# Side-chain replacements in a nanobody against dihydrofolate reductase

The target was dihydrofolate reductase from Bacteroidales, an enzyme of folate metabolism. The site comprised the face of one helix, a shorter helical stretch and the adjoining loops, mixing hydrophobic side chains with polar and acidic ones.

Target sequence: MKVTLIASVSANGKVLLANNPNHQIAPEVMEFLVQKAVESGNIVFGYSTYTMFIDALQDALAGKEIVVLSNNHEARSGHKTVHTPEEAVEYLRGKGMEEIIVGGGVQTYNVFLDKDLVTDIYFNVTPMVIGDGGTIGSKDDLFIKFDKMNYEPIIENVIRLHLSK

Starting nanobody sequence: QVQLVESGGGSAQPGGSLRLSCAVSGSRSIILSVGWFRQAPGKQRELVARIWKIIRYTNYADSVKGRFTISRDNGWNTVYLQSNSLKPEDSAVYYCNVRILETDTGEKYDYWGQGTQVTVSS

Backbone model:
């Protein structure tokens, strides 16, 4: 099972916060996220990210599996609520998915990493150094080595890194 | 297939206005963005304005900020460029662009109109 984490980060590795107007996320990053979700047939969000983006994304993701990782809240009718990253994987595997897209936010990224479920990471790197972004790797003993790293520049001075096992 | 039909080009005096329109039809593909580009003789095609559908983000070339306004109807069937305070350096062929995502393959494609001439007297 391929589990692909897609994040927008600063040059110093902080996750850009969608609700911070100074952390403007390039439109090409959102295009890529939607493209991967459509290709894979699914996307997993944390609840805050889900509520922030679902109105904008629901037409583009029509007929796709939208999974919300939350202990405290329920997704809208027609979307799936799960409580753990393992439940997300089990649910989507049961739907015949070959690749799972982890769309954020920061806490969702971290629970997938902490469970060693992630096989691929895309970091869309914006030319910023920030102090107030989200931190990937919340546990001091987190250590994951990927076998391969590729990169490509994209429009507006963004570099996309691809880490894969 | 996506089809683009441009209209509204023509001649203007300096300080005048033109409204360009682009009718978008066809395909069940997902629209990612719509926009206008232009190309003057001997120059490269350049972005004028673009609207990104997913996040409703709008980008303008520095040379047109405050003078040009891109818009669209609610159904994304028509894209407009309101071009005010026209200058001779705005003279170019203007192209409508639509970027789509194919749901079958996940591939992105750019579709272009045939272009419409804007001529501003010097």

Residues are numbered sequentially along each chain, not by an antibody convention. All structures and binding outcomes here were computed, not measured. Each variant was built on and compared with the template, the best design up to that point, beginning with the starting nanobody.

## 1. I54->L

Binder I54, in CDR2, lay against target M30, V34 and L57. With I54->L, the binder was predicted to grip the target about equally well. Leucine kept M30 and V34 but lost L57. Elsewhere, binder T103 gained a backbone hydrogen bond to target K64, and binder Y57 lost its bond to target Q24. These shifts may have balanced out, and the template was unchanged.

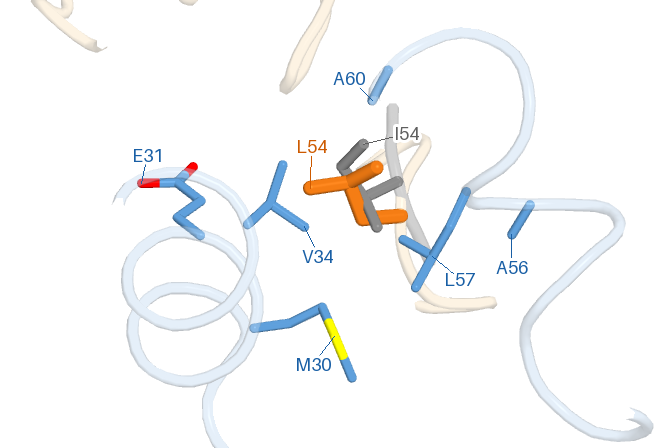
I54->L near target M30, V34 and L57, with the old side chain gray, the new one orange and target residues blue. In every panel, a dashed line is a polar contact in that particular model; only those that persist from model to model count as bonds in the text.

## 2. R99->Y

Binder R99, in CDR3, formed a salt bridge with target E31. After R99->Y, the predicted affinity was lower. The variant could not be placed reliably on the target, but losing the positive partner of E31 was a plausible cause. Arginine stayed.

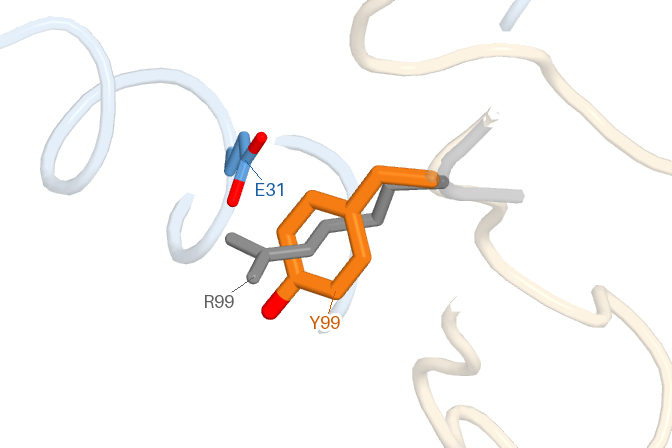
R99->Y near target E31, with the variant laid onto the template's pose.

## 3. Y57->L

Binder Y57, in CDR2, hydrogen-bonded to target Q24 and rested against Q24 and P27. Introducing Y57->L lowered the computed affinity. The binding geometry was uncertain, leaving the cause unclear, and leucine was not adopted.

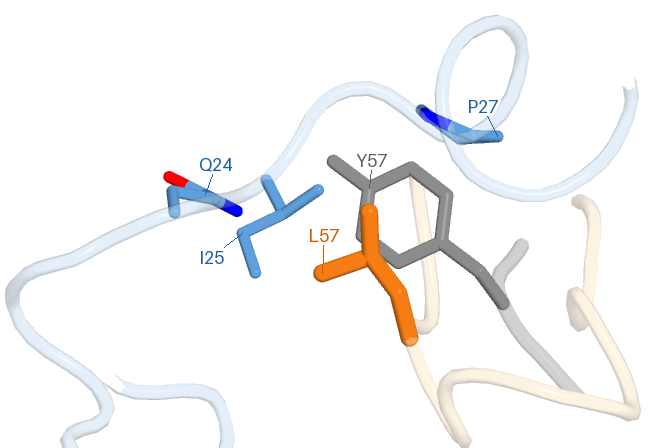
Y57->L beside target Q24, I25 and P27.

## 4. L32->R

Binder L32, in CDR1, contacted target E31. With L32->R in place, binding was expected to be poorer, and no dependable pose emerged. Although arginine complements glutamate in charge, it may have fitted badly where binder R99 and K108 already met E31. Leucine was retained.

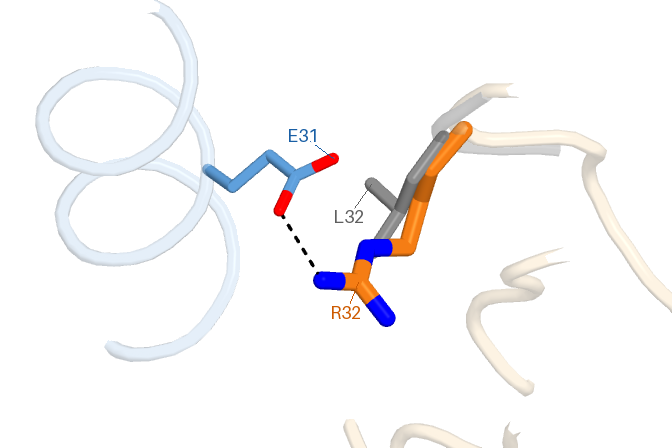
L32->R beside target E31.

## 5. G106->R

Binder G106, in CDR3, hydrogen-bonded to target Q35 through its backbone. With G106->R, the modelled grip was worse and the pose doubtful. Glycine permits backbone angles that other residues disfavor, so arginine may have distorted the loop. The replacement was dropped.

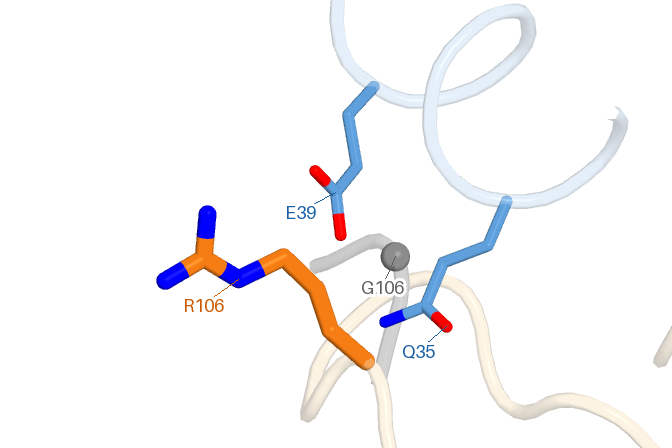
G106->R near target Q35 and E39.

## 6. L32->H + I55->E

Binder L32 touched target E31, while binder I55, in CDR2, covered target P27 and M30. After L32->H + I55->E, the predicted affinity fell, and the placement was unreliable. A carboxylate against a nonpolar patch could have been costly, but its effect could not be separated from that of histidine. Neither was kept.

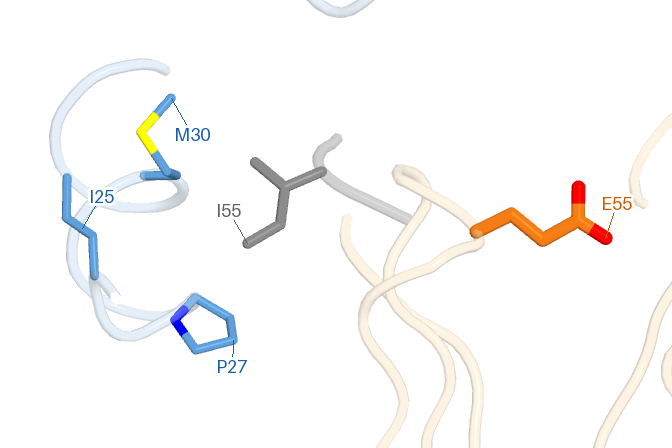
I55->E near target I25, P27 and M30, with the variant laid onto the template's pose.

## 7. S33->G

Binder S33, in CDR1, only grazed target E31. Introducing S33->G reduced the computed affinity and left the pose uncertain. So slight a contact did not explain the loss, although serine may have supported the local backbone shape. It remained in the template.

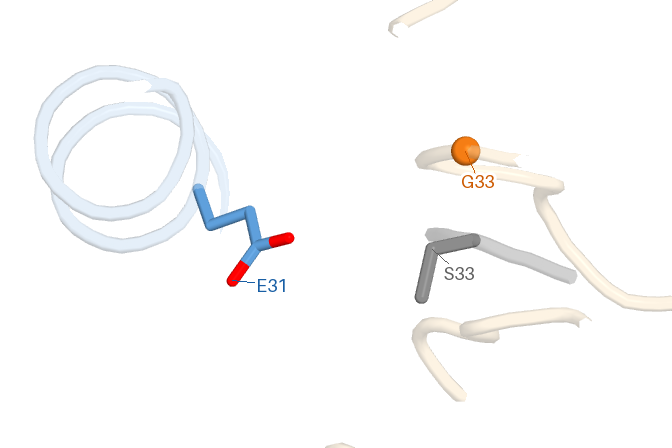
S33->G near target E31.

## 8. Y57->S

Binder Y57 contacted target Q24 and P27, with a hydrogen bond to the former. Given Y57->S, binding was expected to be comparable. Serine merely brushed P27, suggesting that the ring and its hydrogen bond were dispensable. The contacts did not explain why serine was tolerated when leucine was not. The template kept tyrosine.

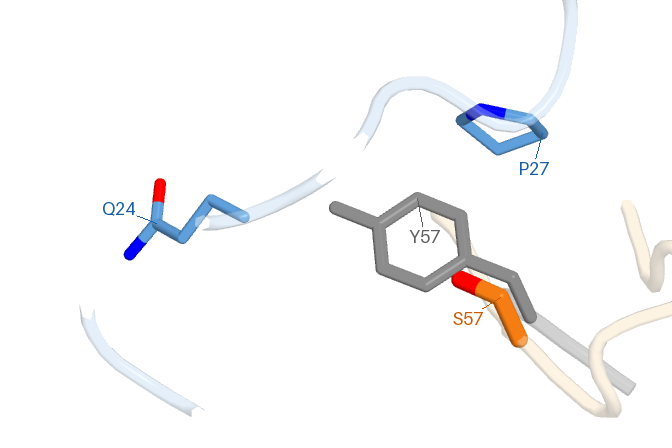
Y57->S beside target Q24 and P27.

## 9. T103->R

Binder T103, in CDR3, made only marginal contact with target V38. With T103->R, the binder was predicted to grip the target far better. Arginine hydrogen-bonded to the backbone of target D59, while binder Y57 lost its contacts with target Q24. The long side chain probably reached a partner inaccessible to threonine, and its positive charge would suit this acidic neighborhood. This variant became the template.

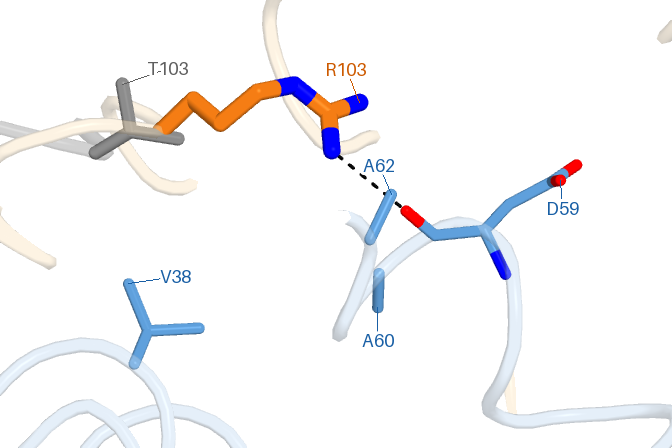
T103->R among target V38, D59, A60 and A62.

## 10. L32->E + T105->N

Binder L32 lay against target E31, and binder T105, in CDR3, scarcely reached target E39. After L32->E + T105->N, the predicted affinity was much lower, with no trustworthy pose. Repulsion from E31 was plausible, though asparagine may also have contributed. Every variant that replaced L32 had fared worse, consistent with a preference for a nonpolar side chain there. Both replacements were discarded.

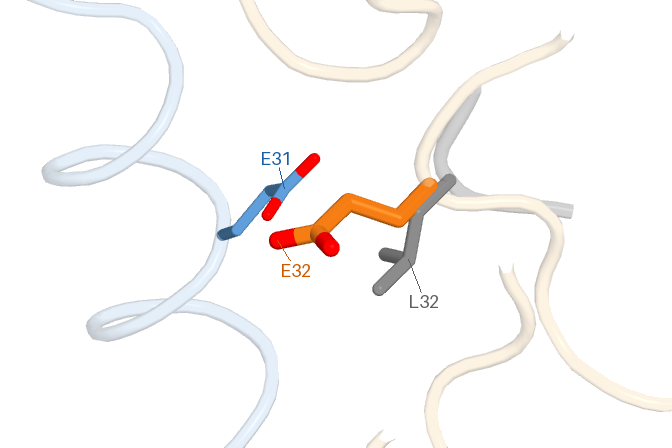
L32->E near target E31, with the variant laid onto the template's pose.

## 11. S33->E + D104->A

Binder S33 sat at the edge of target E31, whereas binder D104, in CDR3, had no persistent target contact. Introducing S33->E + D104->A sharply lowered the computed affinity. The new glutamate lay close to E31, and alanine made no lasting contact. Binder R103 gained a hydrogen bond to the backbone of target A60. Repulsion between the glutamates may have outweighed that gain, although an indirect effect of alanine could not be excluded. The template stood.

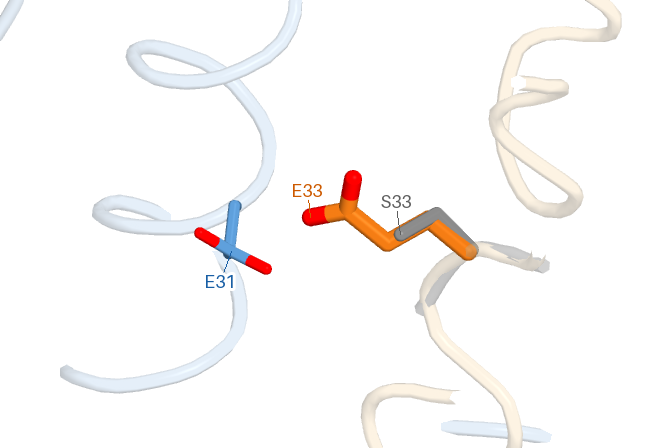
S33->E beside target E31.

## 12. I54->L + Y57->E

In this template, binder I54 touched target V34, and binder Y57 touched target P27. With I54->L + Y57->E, binding was expected to be poorer. Leucine contacted both M30 and V34, and glutamate still met P27, so the contacts offered no clear explanation. Because I54->L alone had been neutral earlier, added negative charge near an acidic helix was the likelier cause, though unproven. The pair was set aside.

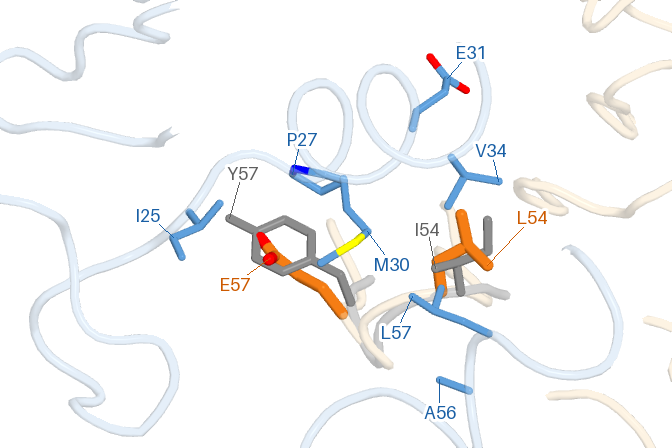
I54->L + Y57->E near target P27, M30, E31 and V34.

## 13. L101->I

Binder L101, in CDR3, rested on target V34 and Q35. With L101->I, the modelled grip was about the same. Isoleucine kept both contacts and added V38, suggesting that this helix face accepted either branched hydrophobic side chain. Leucine stayed in the template.

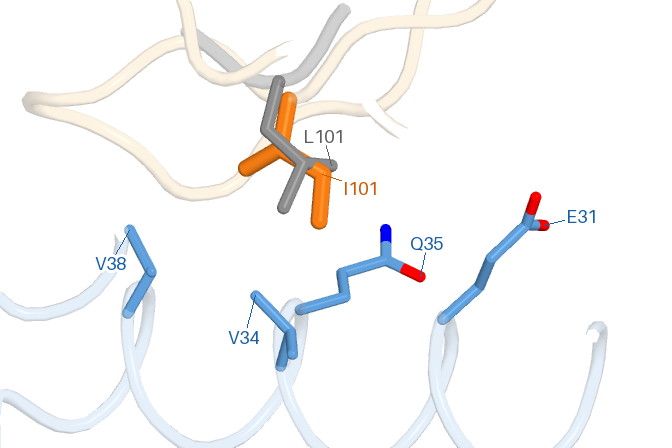
L101->I against target V34, Q35 and V38.

## 14. I30->M + W52->L

Binder I30, in CDR1, contacted target A60. Binder W52, in CDR2, lay against target P27 and E31 and hydrogen-bonded to E31. After I30->M + W52->L, the predicted affinity was far lower and the pose unresolved. Removing an aromatic ring from the proline may have been costly, but methionine could equally have been responsible. Neither was carried forward.

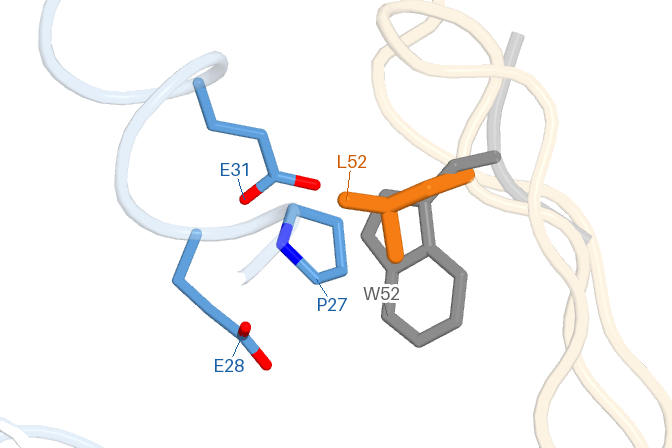
W52->L near target P27, E28 and E31, with the variant laid onto the template's pose.

## 15. W52->Y + I54->L

Binder W52 met target P27 and E31, with a hydrogen bond to the latter, and binder I54 met target V34. Introducing W52->Y + I54->L raised the computed affinity. Tyrosine kept P27 but gave up E31, leucine contacted target E31, V34 and L57, and binder I55 gained target I25. The smaller aromatic ring may have let CDR2 settle more closely. Tyrosine was never tested alone, however, and leucine alone only on an earlier template, so the credit belonged to the pair. This variant became the template.

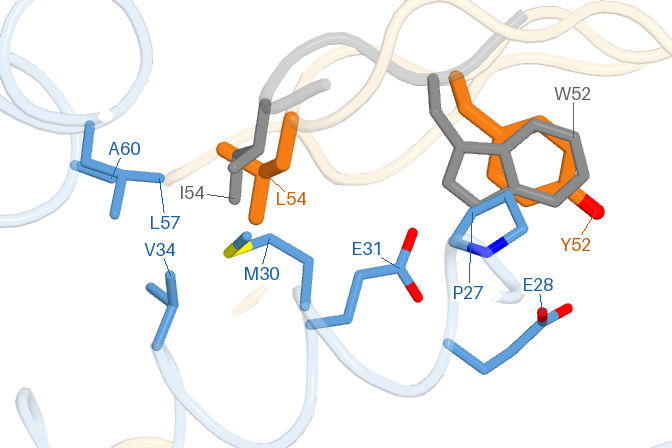
W52->Y + I54->L near target P27, E31, V34 and L57.

## 16. I55->V + L101->I

Binder I55 contacted target I25 and M30, and binder L101 contacted target V34, Q35 and V38. With I55->V + L101->I made, binding was expected to be comparable. Valine touched P27 and M30, while isoleucine preserved the contacts of L101. Binder L54 gained target M30, and binder R103 lost a salt bridge to target D59 that was present in this template. Hydrophobic coverage apparently remained sufficient, and the template was unchanged.

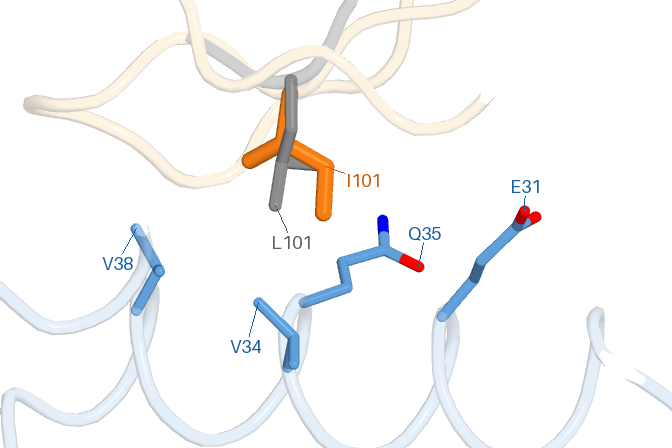
L101->I beside target V34, Q35 and V38.

## What the target favored

The best design carried W52->Y + I54->L + T103->R. It was predicted to bind far better than the starting nanobody, with moderate confidence in its modelled interface.

Final nanobody sequence: QVQLVESGGGSAQPGGSLRLSCAVSGSRSIILSVGWFRQAPGKQRELVARIYKLIRYTNYADSVKGRFTISRDNGWNTVYLQSNSLKPEDSAVYYCNVRILERDTGEKYDYWGQGTQVTVSS

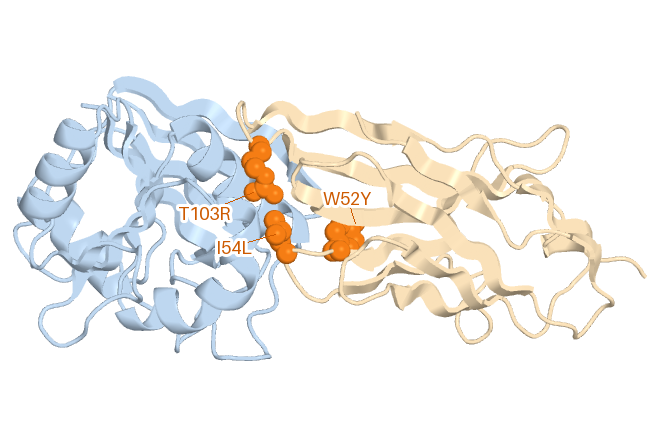
The final complex, with the target pale blue, the binder pale orange and side chains that differ from the start as orange spheres.

The predictions favored hydrophobic coverage of the target's helical face. Binder L54, I55 and L101 together covered target I25, M30, V34, V38 and L57, and conservative aliphatic replacements at these positions were tolerated. An aromatic residue at binder position 52 appeared to suit target P27, with tyrosine plus L54 the best combination tested. Binder I30 and L32 supplied further packing against target A60 and E31, respectively.

The predictions also favored a long, positive side chain at binder position 103, the only replacement to give a large gain alone. In the final model, R103 engaged both the backbone and the carboxylate of target D59 and made a backbone hydrogen bond to target K64, while binder K53 also paired with D59. Positive charge needed the right placement, since arginine at binder position 32 or 106 lowered the predicted affinity.

Binder S33, R99 and G106 were best left alone, although the final model no longer showed the salt bridge from R99. Above all, the predictions argued against adding acid near this acidic site: every variant with a new glutamate, at binder position 32, 33, 55 or 57, fared worse, though each also carried a second replacement.